Side-chain replacements in a minibinder against an Ead/Ea22-like protein

The target is an Ead/Ea22-like family protein from Symmachiella dynata.

Target sequence: MTSVKDTSAAHSPGPWNTWDYEDPDYPEVFIEDDNGYRVAYVDREVEDVNRANADARLIAAAPELLEIAEIHLAQCLKRIDYECEHLEDFWSEEGEQALTKLTTEAERIKELLAEINS

Starting binder sequence: SIDLENKTFADLGQMLLDKVRAQAIKENGTPEPNLEQMIEGARILREMVEDFFVKGLSLREVYDKYLAQ

The predicted pose of the binder on its target:
Amino acid sequence: MTSVKDTSAAHSPGPWNTWDYEDPDYPEVFIEDDNGYRVAYVDREVEDVNRANADARLIAAAPELLEIAEIHLAQCLKRIDYECEHLEDFWSEEGEQALTKLTTEAERIKELLAEINS
Amino acid sequence: SIDLENKTFADLGQMLLDKVRAQAIKENGTPEPNLEQMIEGARILREMVEDFFVKGLSLREVYDKYLAQ
């Protein structure tokens, strides 16, 4: 073993998918992980069934949104490195503002990821 | 010691830039850094970014390492 399984995310592995029995006795919509284990459910015996269904789709999208956030953070860090390199050549207020924006955005993503992976 | 609870990494970046300007005023008589000062400031900033975002040092650890001096 060269990989450490404890470095994997603690949450259920993606992709997640919605599942519906299509049976009045089981009105919920379920969210299941890639192994078929239930992650969550959304009750549809509510006034706004369309909202319940949309919530279920959003919940099922969580692993993919998380991956997009991770990719975006990596892209921010690449852009920050580029902007730092440009400060060496030309120190400008525009460069400082770009770095402030990028580092603020990257830090927000980092904080979200840390919360999810705590 | 400085209170970092309400500070962000961008705030630390600005503190570094303020130090670079202060040094430029002291050494050059103007807030515009010369080439050597720009290179050193950018080098430090890149190290701060690496330590915080990649290596996972805390905001306190980054401040203590680069700015508390």

All structures and effects on binding here are computational predictions, not measurements.

Is L17A, in the binder's first helix, likely to make it stickier toward the target?

Result: No, likely less sticky, so the starting design remains the running best. Leu17 rests against the target's Trp91 and Glu96, which alanine hardly reaches, and binder Pro33 also loses contact with Trp91. The large tryptophan ring probably needs more cover than a methyl group offers.

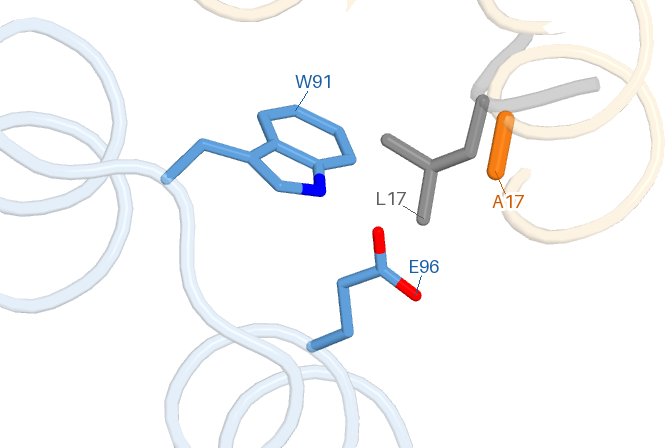
L17A beside target Trp91 and Glu96, with the old side chain gray, the new one orange and target residues blue. Throughout, dashed lines are the polar contacts of just the one model drawn; a bond that most other predictions lack is treated as absent in the text.

Claim: the first-helix mutant F9M and the running best bind about equally. True or false?

Result: True, as predicted binding is similar, and the replacement is not kept. Like phenylalanine, Met9 lies against target Thr103 and makes a backbone hydrogen bond to Glu107, while binder Ala10 gains contact with Thr103. Another sizable nonpolar side chain apparently serves here.

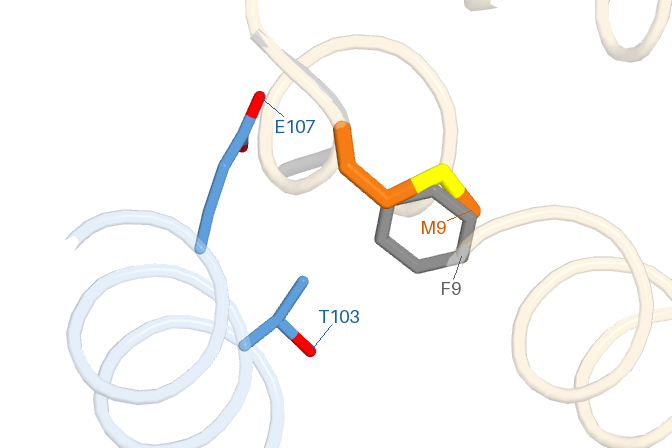
F9M with target Thr103 and Glu107.

Should I worry that V49L, in the second helix, might harm binding?

Result: Yes, binding is predicted to worsen greatly, and valine stays. Val49 sits against target Ile80, whereas the mutant cannot be placed reliably on the target. Leucine is also nonpolar, so its extra length or different branching may be too much for a snug site.

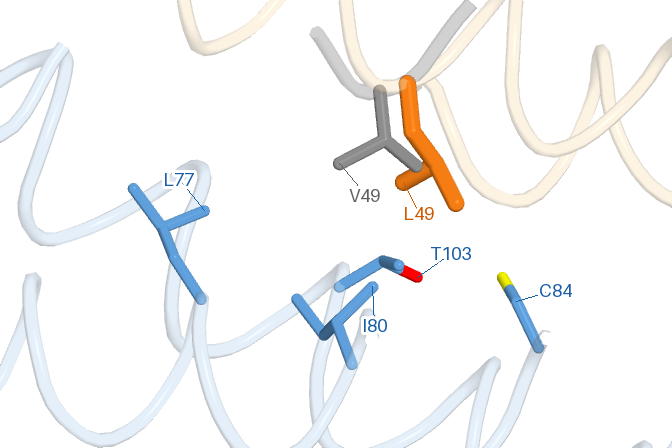
V49L with target Leu77, Ile80, Cys84 and Thr103.

Suppose F53I were present in the second helix. Would this make a poorer binder?

Result: Yes, a poorer one is predicted, and phenylalanine stays. The Phe53 ring spans target Leu77, Ala106, Glu107 and Lys110. The mutant's position on the target is uncertain, but a smaller, branched side chain plausibly cannot cover so broad a patch.

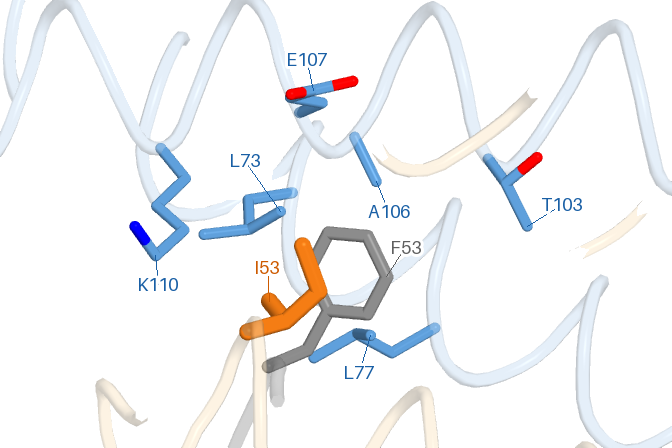
F53I with target Leu73, Leu77, Thr103, Ala106, Glu107 and Lys110.

Is L45M, in the second helix, likely to make the binder stickier?

Result: Yes, likely stickier, and this mutant becomes the running best. Both leucine and methionine lean on target Cys84, so the contacts alone do not explain the gain. Methionine's flexible, unbranched chain may settle more comfortably into the same space.

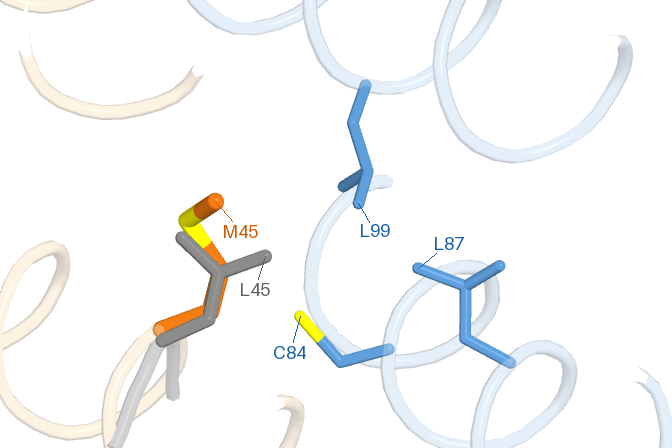
L45M with target Cys84, Leu87 and Leu99.

Claim: adding A10N to the first helix leaves binding about equal to that of the running best. True or false?

Result: False; the mutant is predicted to bind worse and is dropped. Ala10 only grazes target Thr100, Thr103, Thr104 and Glu107. Asparagine hydrogen-bonds to Thr103 and Thr104 and presses against the latter, but binder Val20 loses contact with target Trp91. The new bonds may not repay the cost of fitting a larger residue here.

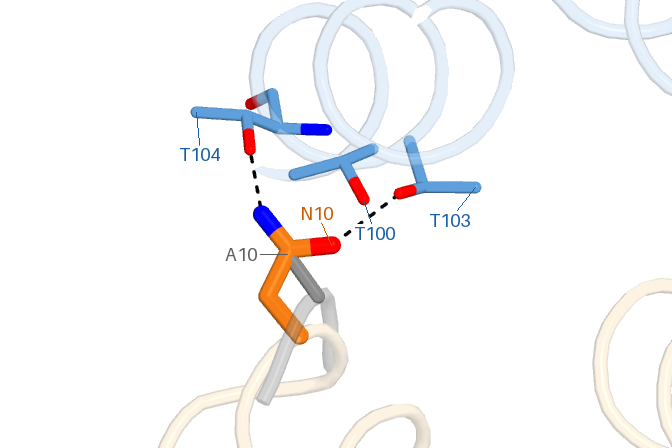
A10N with target Thr100, Thr103 and Thr104.

Is there reason to fear that V49P, in the second helix, will hurt binding?

Result: Yes, predicted binding is far worse, and valine is retained. Where Val49 meets target Ile80, the proline mutant has no dependable bound arrangement. Proline lacks the backbone hydrogen that helical bonding requires, so it probably distorts this part of the helix.

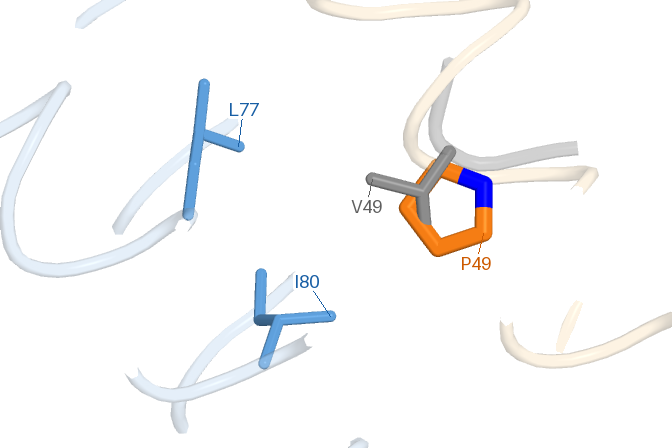
V49P with target Leu77 and Ile80.

Suppose T8H were present in the loop before the first helix. Would the binder become poorer?

Result: Yes, it is computed to be poorer, so threonine stays. Thr8 only brushes target Glu107, while histidine lies firmly against it. That added contact does not explain the loss, though a bulky ring may fit badly at the start of the helix.

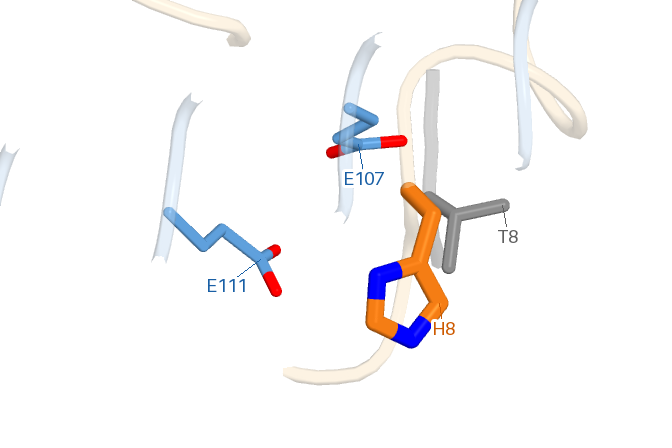
T8H with target Glu107 and Glu111.

Is L59F, in the third helix, likely to make the binder stickier?

Result: No, likely less sticky, and the replacement is discarded. Neither side chain touches the target consistently, so the contacts offer no explanation. The larger ring could disturb how the binder's own helices fit together.

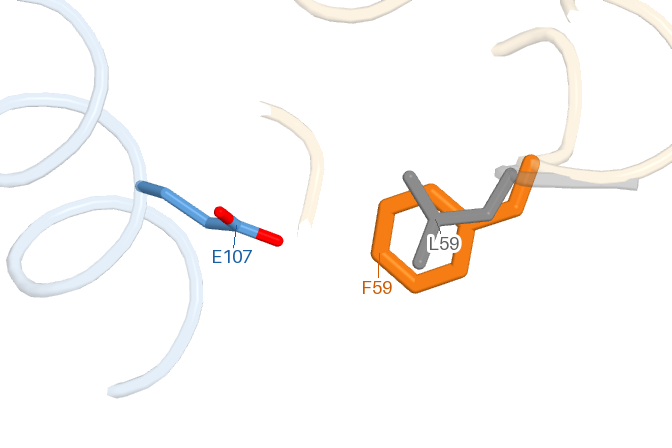
L59F with target Glu107.

Claim: the second-helix mutant R46Y and the running best bind about equally. True or false?

Result: True, they are predicted to be about equal, and arginine stays. Arg46 forms salt bridges with target Asp81 and Glu88, hydrogen-bonds to the Asp81 backbone and touches Cys84 and Glu85. Tyrosine simply rests on Asp81 and Cys84, and binder Ala42 loses its Glu88 contact. Gains elsewhere may compensate: binder Leu17 reaches target Phe90, while binder Met38 meets Leu87 and makes a backbone hydrogen bond to Trp91.

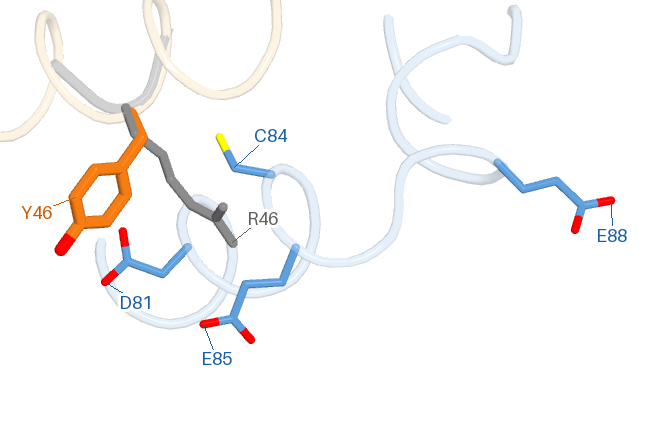
R46Y with target Asp81, Cys84, Glu85 and Glu88.

Should I worry that F9K, in the first helix, might harm binding?

Result: Yes, binding is predicted to fall sharply, and phenylalanine stays. Phe9 engages target Thr103 and Glu107, but no trustworthy placement emerges for the mutant. Since methionine is tolerated, the likely trouble is lysine's charge in a spot suited to nonpolar side chains, even with a glutamate nearby.

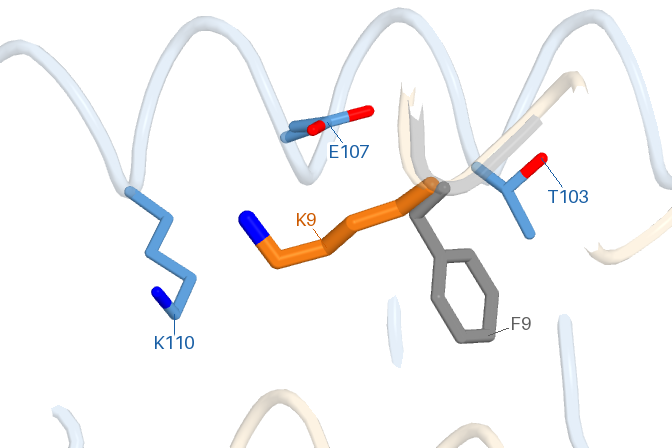
F9K, laid onto the earlier design's pose, with target Thr103, Glu107 and Lys110.

Suppose the first helix carried A10F. Would this make a poorer binder?

Result: Yes, the prediction is a poorer one, and alanine is kept. Phenylalanine settles against target Thr100, which Ala10 only skims. Both a polar and a nonpolar enlargement add contact here yet fare worse, suggesting that small size is what matters.

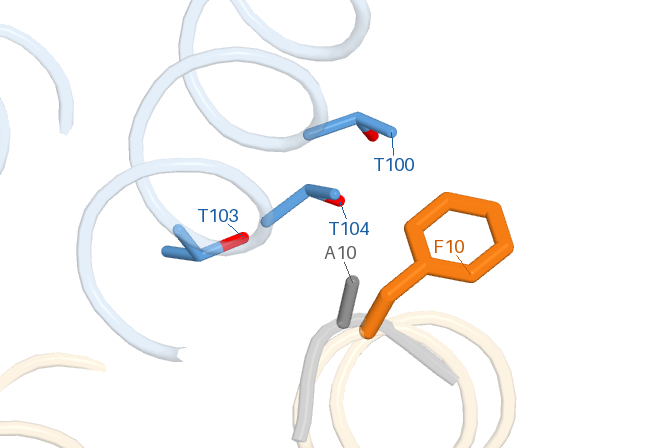
A10F with target Thr100, Thr103 and Thr104.

Is M38K, in the second helix, likely to make the binder stickier?

Result: Yes, likely much stickier, and M38K joins L45M in the running best. Lysine preserves methionine's contact with target Trp91 and also reaches Glu88, while binder Met45 gains contact with target Leu99. Its hydrocarbon stem probably covers the ring while its positive tip suits the acidic surroundings, although no salt bridge is seen.

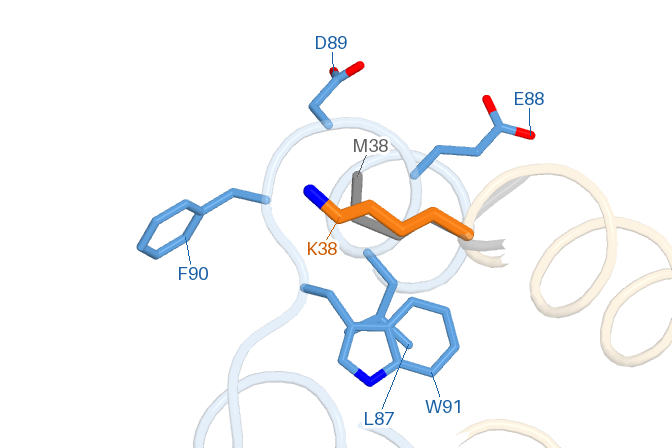
M38K with target Leu87, Glu88, Asp89, Phe90 and Trp91.

Claim: the first-helix mutant R21N and the running best bind about equally. True or false?

Result: True, modelled binding is about equal, and arginine stays. The salt bridge from Arg21 to target Glu96 gives way to hydrogen bonds from asparagine to Trp91 and Glu96. This looks like an even trade, implying that a positive charge is not essential here.

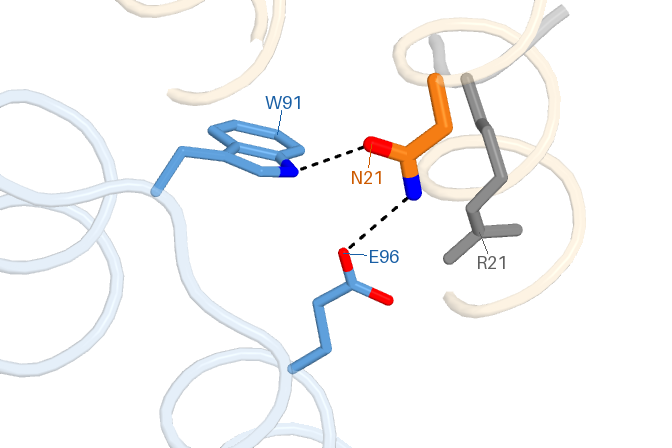
R21N with target Trp91 and Glu96.

Is there reason to fear that L17Y, in the first helix, will hurt binding?

Result: No, it is predicted to enhance binding and enters the running best. Tyrosine keeps leucine's contacts with target Trp91 and Glu96, adds Phe90 and Leu99, and hydrogen-bonds to the Phe90 backbone. Elsewhere on the binder, Gln14 gains a hydrogen bond to Glu96, Lys38 a backbone hydrogen bond to Trp91, and Ala42 a contact with Phe90, while Lys38, Ala42 and Arg46 all let go of target Glu88. Together with the loss from alanine, this suggests a site that rewards filling, here by a ring with a hydrogen-bonding tip.

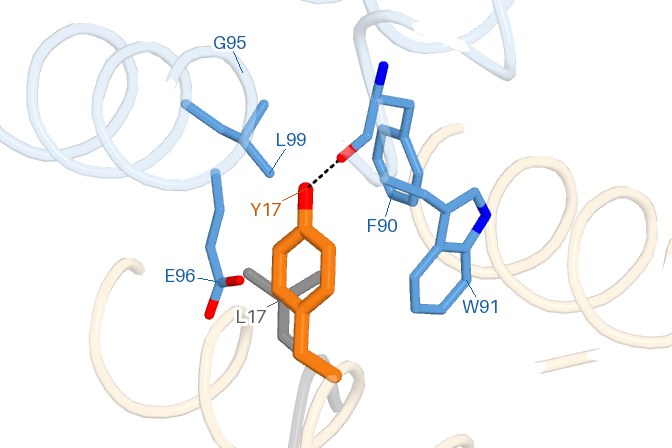
L17Y with target Phe90, Trp91, Gly95, Glu96 and Leu99.

Suppose T8S were present in the loop before the first helix. Would the binder become poorer?

Result: No, it is expected to be about as good as before, and threonine stays. Serine brushes target Glu107 as lightly as threonine does. Unlike histidine, it remains small and keeps a hydroxyl group, which may be why it is tolerated.

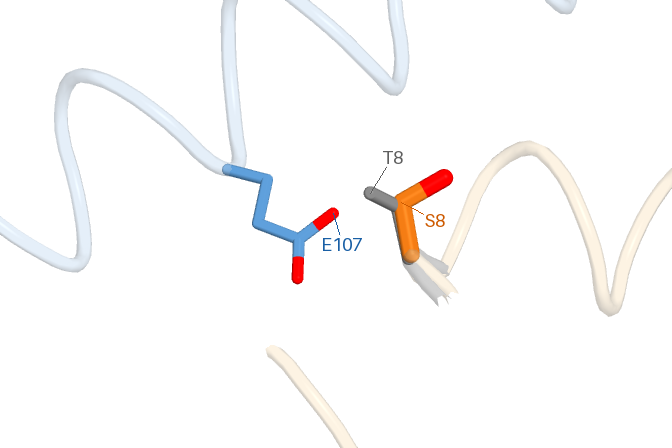
T8S with target Glu107.

Is G13A, in the first helix, likely to make the binder stickier?

Result: No, binding is likely unchanged, and glycine stays. Gly13 has no lasting contact with the target, and alanine only just reaches target Leu99. The added methyl group seems to fit without contributing much.

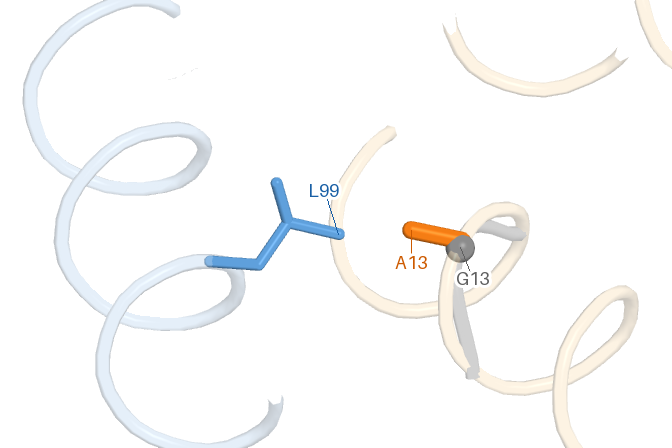
G13A with target Leu99.

Claim: the second-helix mutant R46K and the running best bind about equally. True or false?

Result: True, the predictions are about level, and arginine is retained. Arg46 now forms salt bridges with target Asp81 and Glu85 and lies against Cys84 and Glu85. Lysine keeps the Cys84 contact and the Glu85 bridge but gives up Asp81. As tyrosine is also tolerated, no particular salt bridge here seems indispensable.

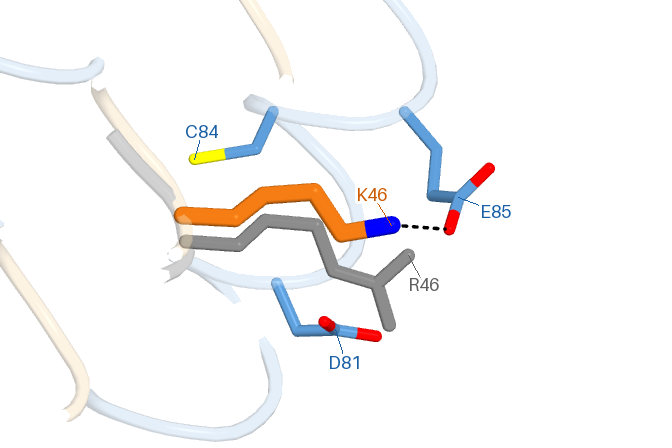
R46K with target Asp81, Cys84 and Glu85.

Should I worry that E5S, in the binder's opening loop, might harm binding?

Result: No, it is predicted to leave binding much the same, and it is not adopted. Neither glutamate nor serine stays in touch with the target, which probably explains why removing the charge matters little.

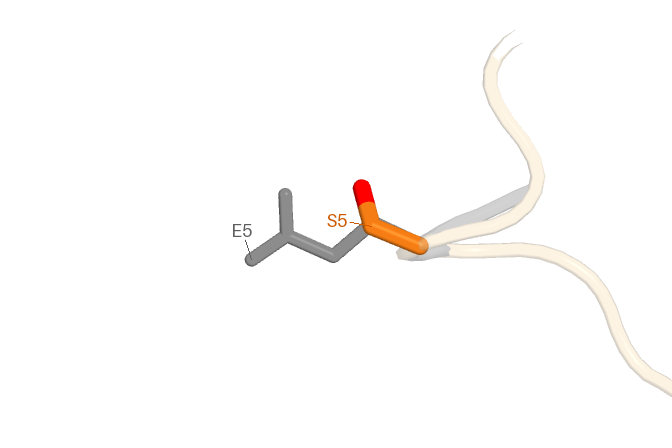
E5S, with no target residue close enough to be drawn.

The best design overall carries L17Y, M38K and L45M. It is predicted to bind far better than the starting design, and its interface is modelled with confidence.

Final binder sequence: SIDLENKTFADLGQMLYDKVRAQAIKENGTPEPNLEQKIEGARIMREMVEDFFVKGLSLREVYDKYLAQ

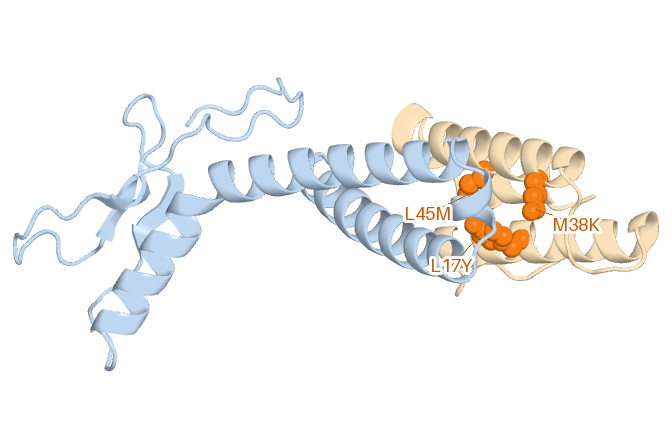
The whole final complex, with the target pale blue, the binder pale orange and the side chains that differ from the start as orange spheres.

The predictions favor a binder that surrounds the target's Phe90, Trp91 and Leu99. On the binder, this means a large residue at position 17, with tyrosine the best of those tried, a long, positively charged lysine at 38 and a flexible methionine at 45, with Val20 and Pro33 also covering Trp91. Along the rest of the interface, they favor valine at 49 against target Ile80, an aromatic ring at 53 beside binder Phe52, and a sizable nonpolar residue at 9 against target Thr103.

Binder positions 21 and 46 face acidic target residues but tolerate the loss of their salt bridges, while positions 8 and 10 do best with small side chains. The predictions disfavor lysine at 9, leucine or proline at 49, smaller side chains at 17 or 53, and added bulk at 8, 10 or 59, even where that bulk creates new contacts.